Mutating a nanobody against an EexN family lipoprotein

The target is an EexN family lipoprotein from Enterobacterales: MKKTIIISLAVFCGLLAGCDDKIHDVSYYKEHHEEAQKVSDKCKAGEITNDNCKNANEALYDLKRKEIMSQMLGRSNK

The starting nanobody, numbered sequentially along its chain, is: QLQLVETGGGLVKPGGSLRLSCVVSGFISSDDDLAWVRQAPGKELEWVSSIEGIDGRIYYEDSVKGRFTISTDNAKNTLYLQMSSLKPEDTAVYYCARMLFTGPGELHIHWGQGTQVTVSS

Computed backbone of the complex, before any changes:
């Protein structure tokens, strides 16, 4: 029982914002779109509050902008 | 049926101001991003400004920063672009665009027919 509780607490601690100390730059998130989206979602939930939030959101915005431009250049309006 | 209608373009002297409007049929969802894109004669499309639906974050292309202001009025389903200190280089057809999420992994972009802005002496 205590081992199971300790393992659960360690996993739970790993999910807390204070346990995520790696900062990825915008270039990283532009190459890792799914991770950028997960980080952005966690930032909105208040689970992440570090510079990953800014960097992930900037990368996601750049993708949205490029997609708008690509569709307008290559496709008729639906 | 989703439609976007841009209005407010016209002829204006350098240094002048115009306000563009884009009425979106239906409603502006908090999840939908809205943008202004322009195309000068014989040139490629250029992104101008956007506003994110969820976070309300606003972005501007560098050449318009400080001169143009994007905003929304959700009660009227309208996106605006207030343009000030207009330059001949701002002459273009201006389109509003809406990013619409219809499901997981489904992203649709719609844009209007555009409104002409001409900045000339």
């Amino acid at each position: 029982m205590k081992k199971t509780i300790i393992i659960s607490l360690a996993v739970f601690c790993g999910l807390l914002a204070g346990c995520d100390d790696k900062i990825h730059d915008v270039s990283y998130y532009k190459e890792h779109h799914e991770e950028a989206q997960k980080v952005s979602d966690k930032c909105k939930a208040g689970e992440i509050t570090n510079d990953n939030c800014k960097n992930a959101n900037e990368a996601l915005y750049d993708l949205k902008r490029k997609e708008i431009m690509s569709q307008m250049l290559g496709r008729s309006n639906k | 049926q989703l439609q976007l209608v841009e209005t407010g373009g016209g002829l204006v002297k350098p240094g002048g101001s115009l306000r563009l409007s884009c009425v979106v049929s239906g409603f502006i969802s908090s999840d939908d991003d809205l943008a202004w894109v322009r195309q000068a004669p014989g040139k490629e499309l250029e992104w101008v400004s956007s506003i994110e639906g969820i976070d309300g974050r606003i972005y501007y292309e560098d050449s318009v920063k400080g001169r143009f202001t994007i905003s929304t009025d959700n009660a009227k389903n309208t996106l605006y672009l207030q343009m000030s200190s207009l330059k001949p280089e701002d002459t273009a057809v201006y389109y509003c665009a809406r990013m619409l999420f219809t499901g997981p992994g489904e992203l649709h972009i719609h844009w209007g027919q555009g409104t002409q802005v001409t900045v000339s002496s």

All structures here are computed rather than measured, as is every judgment of whether a mutation strengthens, weakens or preserves binding.

Trial 1 makes Y59F in the binder's CDR2. The starting design cannot be placed reliably on the target, so Tyr59 has no known partners. When you put Y59F into the binder, predicted affinity falls. The variant cannot be placed either, leaving the cost of the lost hydroxyl unexplained. The starting design remains the parent sequence, the best so far and the one you mutate next.

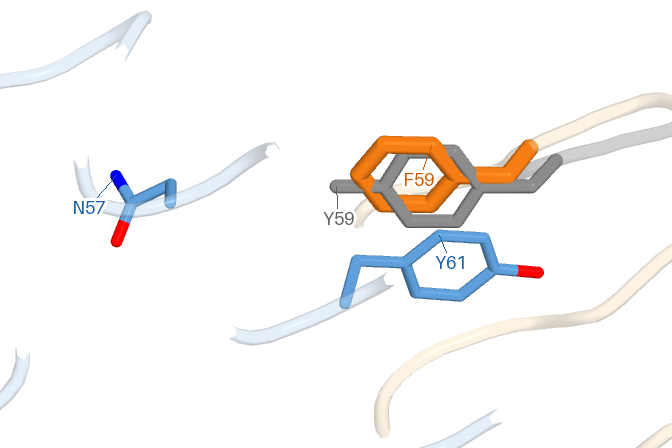
Y59F is shown near target Asn57 and Tyr61, with the old side chain gray, the new one orange and target residues blue. Each close-up shows one of several predicted models, with close polar atoms joined by dashes; the text follows the consensus of the predictions, so the two can differ.

Trial 2 makes R57N in CDR2, where the contacts of Arg57 are likewise unknown. This variant is predicted to bind more avidly than the parent sequence and replaces it. A pose emerges in which binder Asn57 just grazes the target's own Asn57. So faint a contact suggests that shedding arginine's bulk or charge matters more than gaining the amide.

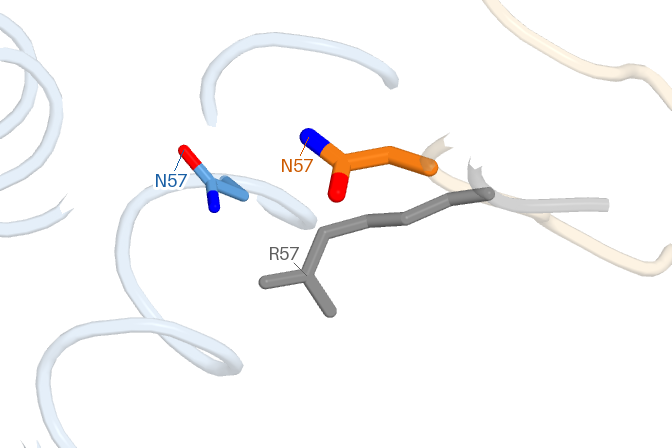
R57N is shown beside target Asn57.

Trial 3 combines I54D/M99P/F101Y. Ile54 in CDR2 has no steady partner, while in CDR3, Met99 rests on target Ile68 and Phe101 on target Lys64. The computed verdict is strongly destabilizing for binding. The pose becomes uncertain. Proline may distort CDR3, but you cannot separate the three effects.

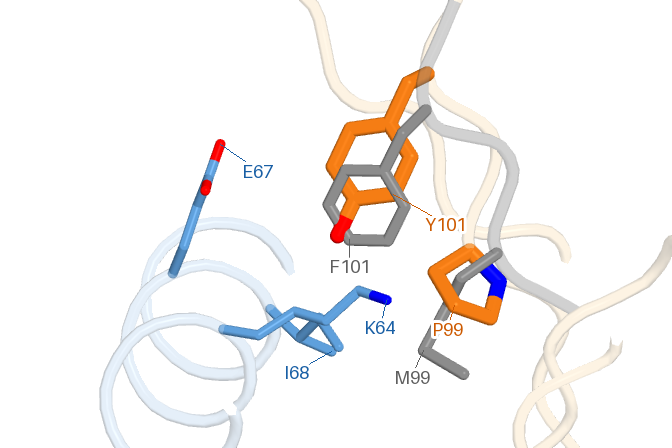
F101Y and M99P are overlaid on the earlier pose, near target Lys64, Glu67 and Ile68.

Trial 4 makes I54D/M99F, again replacing the unengaged Ile54 and the Met99 that meets target Ile68. With this pair in the binder, predicted affinity rises, and both are kept. Asp54 forms a salt bridge with target Lys44, Phe99 spans target Ile68 and Met72, and binder Ile109 shifts from target Ile68 to Gln71. Charge pairing and broader hydrophobic coverage could each contribute.

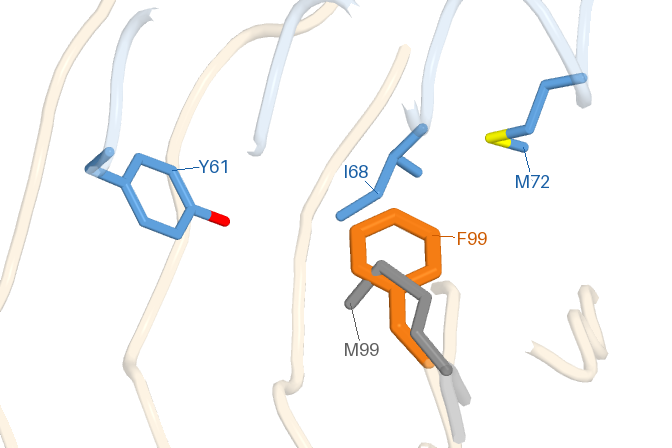
M99F is shown with target Tyr61, Ile68 and Met72.

Trial 5 makes E52Y/Y59H/I109E. In CDR2, Glu52 lies against target Tyr61 and pairs with Lys64, while Tyr59 covers target Asn57, Glu58 and Tyr61. Ile109 in CDR3 touches target Gln71 and Met72. The variant is expected to bind far less avidly than the parent sequence. No dependable pose remains, plausibly because a salt bridge is removed while a charge enters a hydrophobic contact.

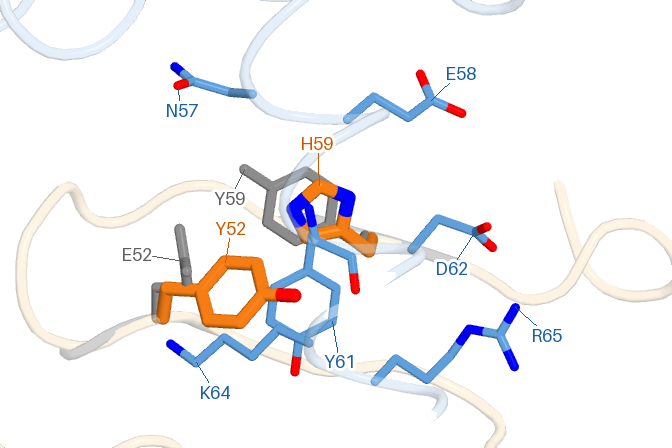
E52Y and Y59H are overlaid on the earlier pose, near target Asn57, Glu58, Tyr61 and Lys64.

Trial 6 makes N57G/F99L/L107V. Binder Asn57 brushes target Asn57, Phe99 covers target Ile68 and Met72, and Leu107 in CDR3 meets target Ile68 and Gln71. The change is modelled as destabilizing for binding. Gly57 has no steady partner, Leu99 keeps only Ile68, and Val107 only Gln71. Binder Asp54 also loses its salt bridge, and Tyr59 leaves target Asn57 and Glu58. Together, the smaller side chains seem to loosen the wider interface.

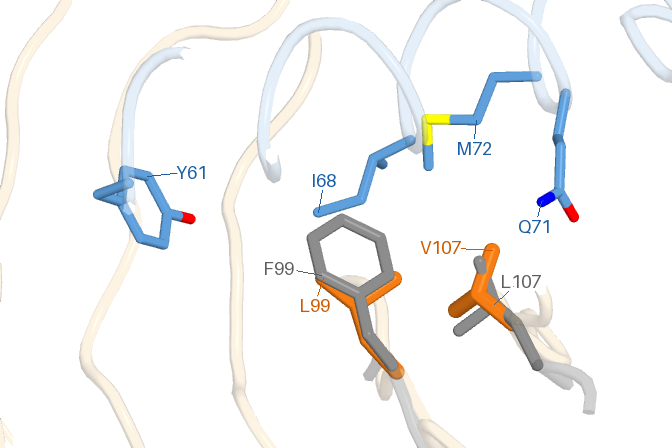
F99L and L107V are shown with target Tyr61, Ile68, Gln71 and Met72.

Trial 7 makes G53L at a CDR2 glycine with no consistent target contact. When you introduce it, predicted affinity rises, and Leu53 joins the parent sequence. The leucine has no steady partner either, although binder Phe101 gains target Glu67. The benefit may be indirect, perhaps through a less flexible loop.

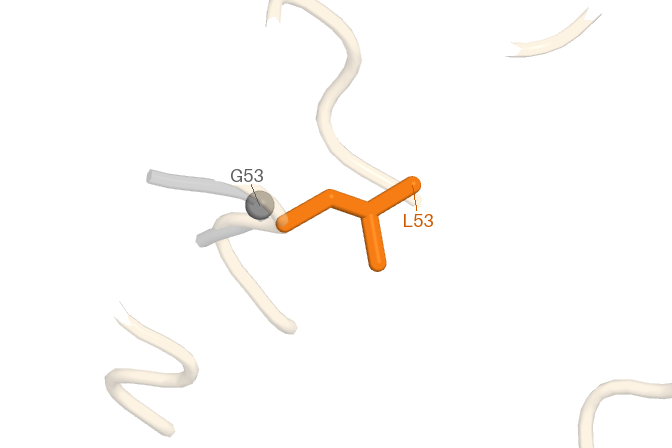
G53L is shown with no target residue close enough to draw.

Trial 8 makes Y59T/L107G. Tyr59 lies across target Asn57, Glu58 and Tyr61, and Leu107 against target Ile68 and Gln71. This variant is predicted to bind much less avidly than the parent sequence. It finds no reliable placement, probably because packing surface is stripped from two separate areas.

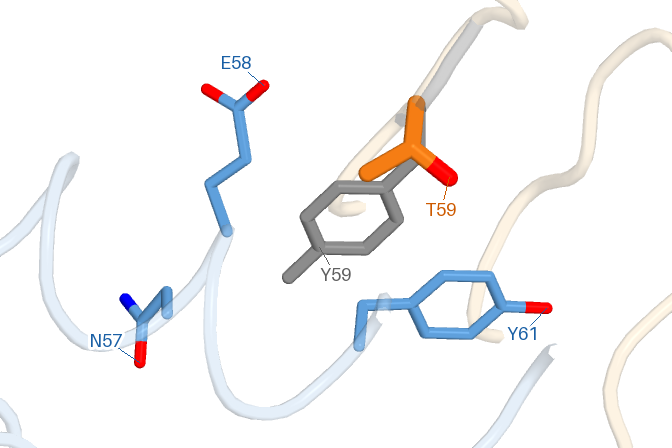
Y59T is overlaid on the earlier pose, near target Asn57, Glu58 and Tyr61.

Trial 9 makes E52W/F99Y. Glu52 touches target Tyr61 and bridges to Lys64, while Phe99 sits on target Ile68 and Met72. The computed verdict is heavily destabilizing, and the pose is no longer clear. Bulky tryptophan cannot replace the salt bridge, and tyrosine brings a hydroxyl to a nonpolar patch; either could be responsible.

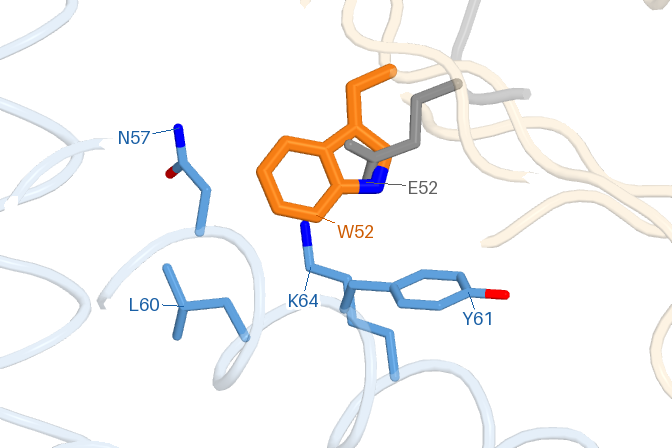
E52W is shown with target Asn57, Leu60, Tyr61 and Lys64.

Trial 10 makes F101Y/L107A. Phe101 contacts target Lys64, Glu67 and Ile68, and Leu107 contacts target Ile68 and Gln71. When you add both mutations, predicted affinity falls. Tyr101 loses Glu67, and Ala107 trades its packing for a backbone hydrogen bond to target Arg75. That bond apparently does not repay the losses.

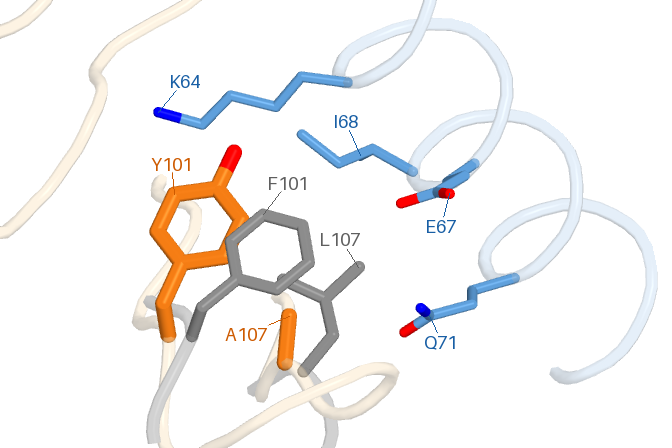
F101Y and L107A are shown with target Lys64, Glu67, Ile68 and Gln71.

Trial 11 makes F99M, restoring methionine where the ring covers target Ile68 and Met72. The variant is expected to bind far less avidly than the parent sequence. Met99 reaches only Ile68, though binder Trp111 picks up target Asn77. This mutation isolates position 99, so you can infer that phenylalanine's broad, rigid face is valuable in itself.

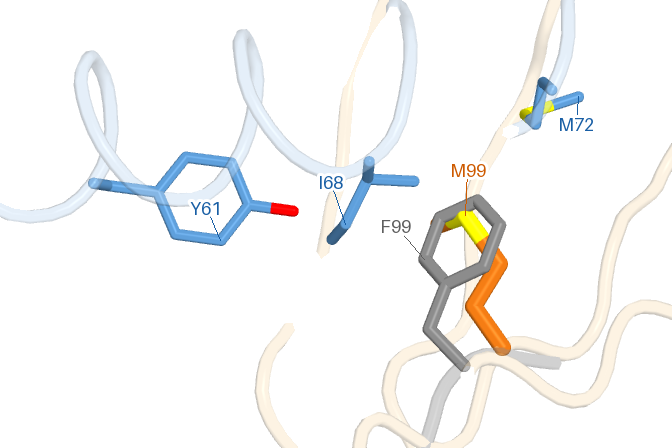
F99M is shown with target Tyr61, Ile68 and Met72.

Trial 12 makes L107H, replacing the leucine against target Ile68 and Gln71. The change is modelled as strongly destabilizing for binding. His107 touches and hydrogen bonds to Gln71 but leaves Ile68, and binder Phe101 loses target Glu67. In this loop, the polar bond seems a poor exchange for hydrophobic packing.

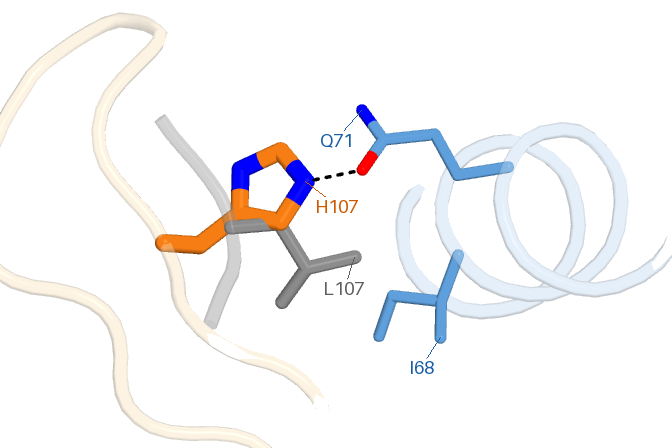
L107H is shown with target Ile68 and Gln71.

Trial 13 makes F101G, removing the ring that lies along target Lys64, Glu67 and Ile68. When you put glycine here, predicted affinity falls sharply. Gly101 holds no steady contact, and although binder Ile109 gains target Ile68, it evidently cannot stand in for the ring.

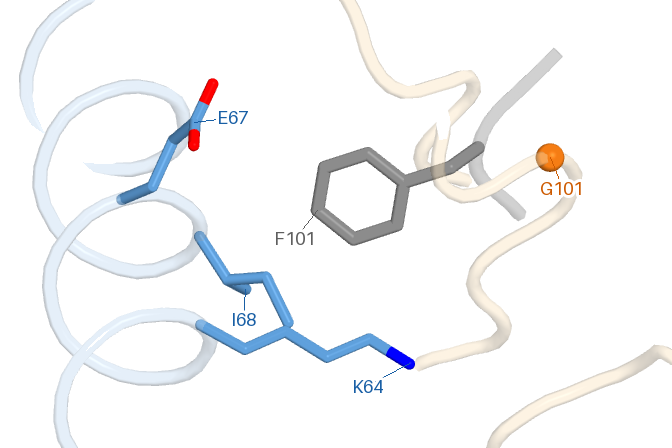
F101G is shown with target Lys64, Glu67 and Ile68.

Trial 14 makes L100R/P104G/L107H, all in CDR3. Leu100 and Pro104 have no steady partners, while Leu107 meets target Ile68 and Gln71. The variant is predicted to bind more avidly than the parent sequence, and all three mutations carry forward. His107 now packs against target Glu67 and Ile68, hydrogen bonds to Glu67, and makes a backbone hydrogen bond to Gln71. Binder Asp33 gains a hydrogen bond to target Tyr61 and Ile109 gains target Ile68, while Phe101 gives up target Glu67.

Compare this with trial 12, where the same histidine alone is costly. Arg100 and Gly104 make no steady target contact, so one or both may reshape the loop and let histidine form polar bonds without abandoning target Ile68.

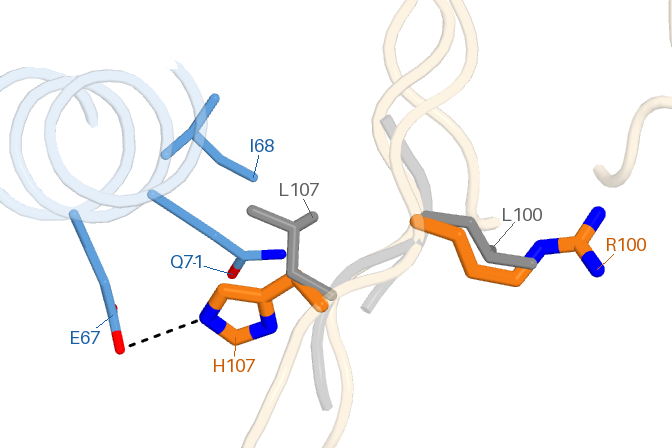
L107H and L100R are shown with target Glu67, Ile68 and Gln71.

Trial 15 makes D33E/F101M. Asp33 in CDR1 touches and hydrogen bonds to target Tyr61 and forms a salt bridge with Lys64. Phe101 rests on target Lys64 and Ile68. The computed verdict is severely destabilizing, with no trustworthy pose left. The longer acid may overshoot its partners despite keeping the charge, and methionine may fit less well than a flat ring.

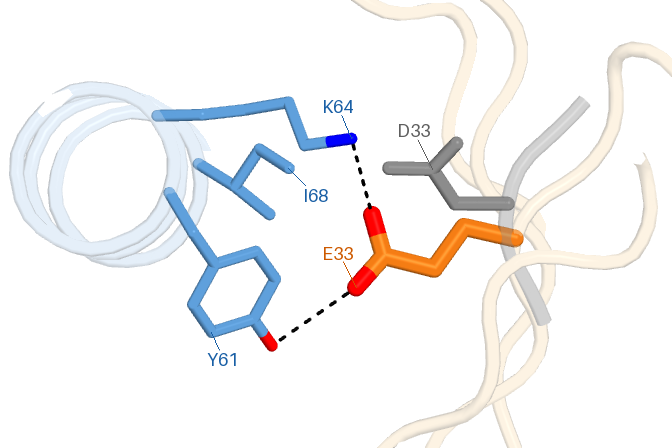
D33E is shown with target Tyr61, Lys64 and Ile68.

Trial 16 makes F101Y alone, at the ring touching target Lys64 and Ile68. When you add this hydroxyl, predicted affinity falls. Tyr101 keeps no consistent contact, suggesting that the site accommodates a polar tip poorly.

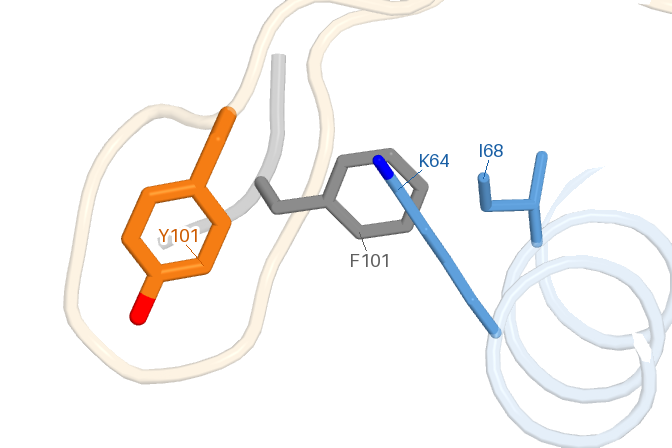
F101Y is shown with target Lys64 and Ile68.

Trial 17 makes D33G/Y59K/F101P. Asp33 engages target Tyr61 and Lys64, Tyr59 covers target Asn57, Glu58 and Tyr61, and Phe101 meets target Lys64 and Ile68. The variant is expected to bind far less avidly than the parent sequence. It cannot be placed reliably, probably because all three loops lose a contacting side chain at once.

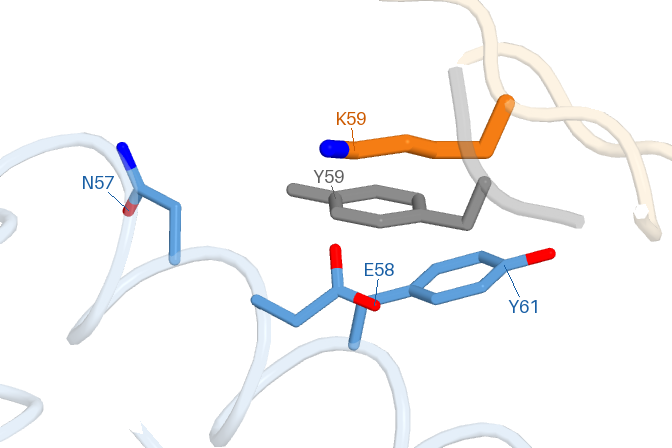
Y59K is shown with target Asn57, Glu58 and Tyr61.

The best design is that of trial 14, carrying G53L/I54D/R57N/M99F/L100R/P104G/L107H. It is predicted to bind far better than the start, with moderate confidence in its modelled interface.

Its sequence is: QLQLVETGGGLVKPGGSLRLSCVVSGFISSDDDLAWVRQAPGKELEWVSSIELDDGNIYYEDSVKGRFTISTDNAKNTLYLQMSSLKPEDTAVYYCARFRFTGGGEHHIHWGQGTQVTVSS

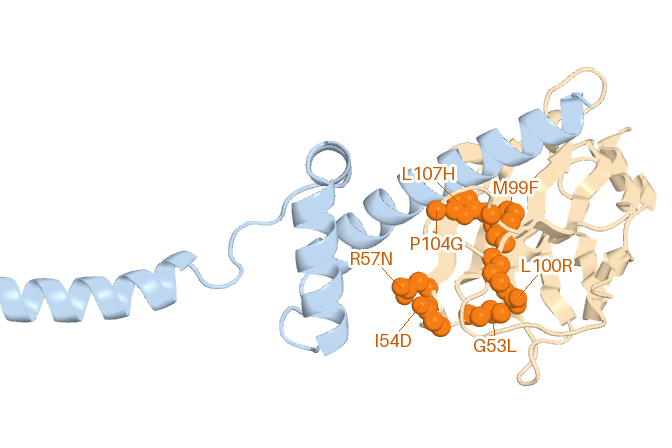
The final complex is shown with the target pale blue, the binder pale orange and side chains that differ from the start as orange spheres.

The predictions favor a binder that covers the hydrophobic helical surface formed by target Ile68, Met69 and Met72. Phenylalanines at binder positions 99 and 101 have the clearest support, with Ile109 and framework residues Val37, Leu45, Trp47 and Trp111 completing the cover. Around target Tyr61 and Lys64, they favor keeping the binder's acidic Asp33 and Glu52 and aromatic Tyr59, although the acids are only mutated in combinations. Binder Ser50 adds a hydrogen bond to target Tyr61.

Complementary charges surround this core. In the final model, binder Lys65 pairs with target Glu58, binder Glu106 with target Arg75, and binder Asp55, rather than Asp54, with target Lys44. The predictions also favor the binder's Leu53 and Asn57 despite little or no direct contact, and His107 only in the company of L100R/P104G. They argue against shrinking the packing side chains, adding a hydroxyl at 101 or removing the one at 59, and against combinations that disturb the acids at 33 and 52 or put proline at 99 or 101.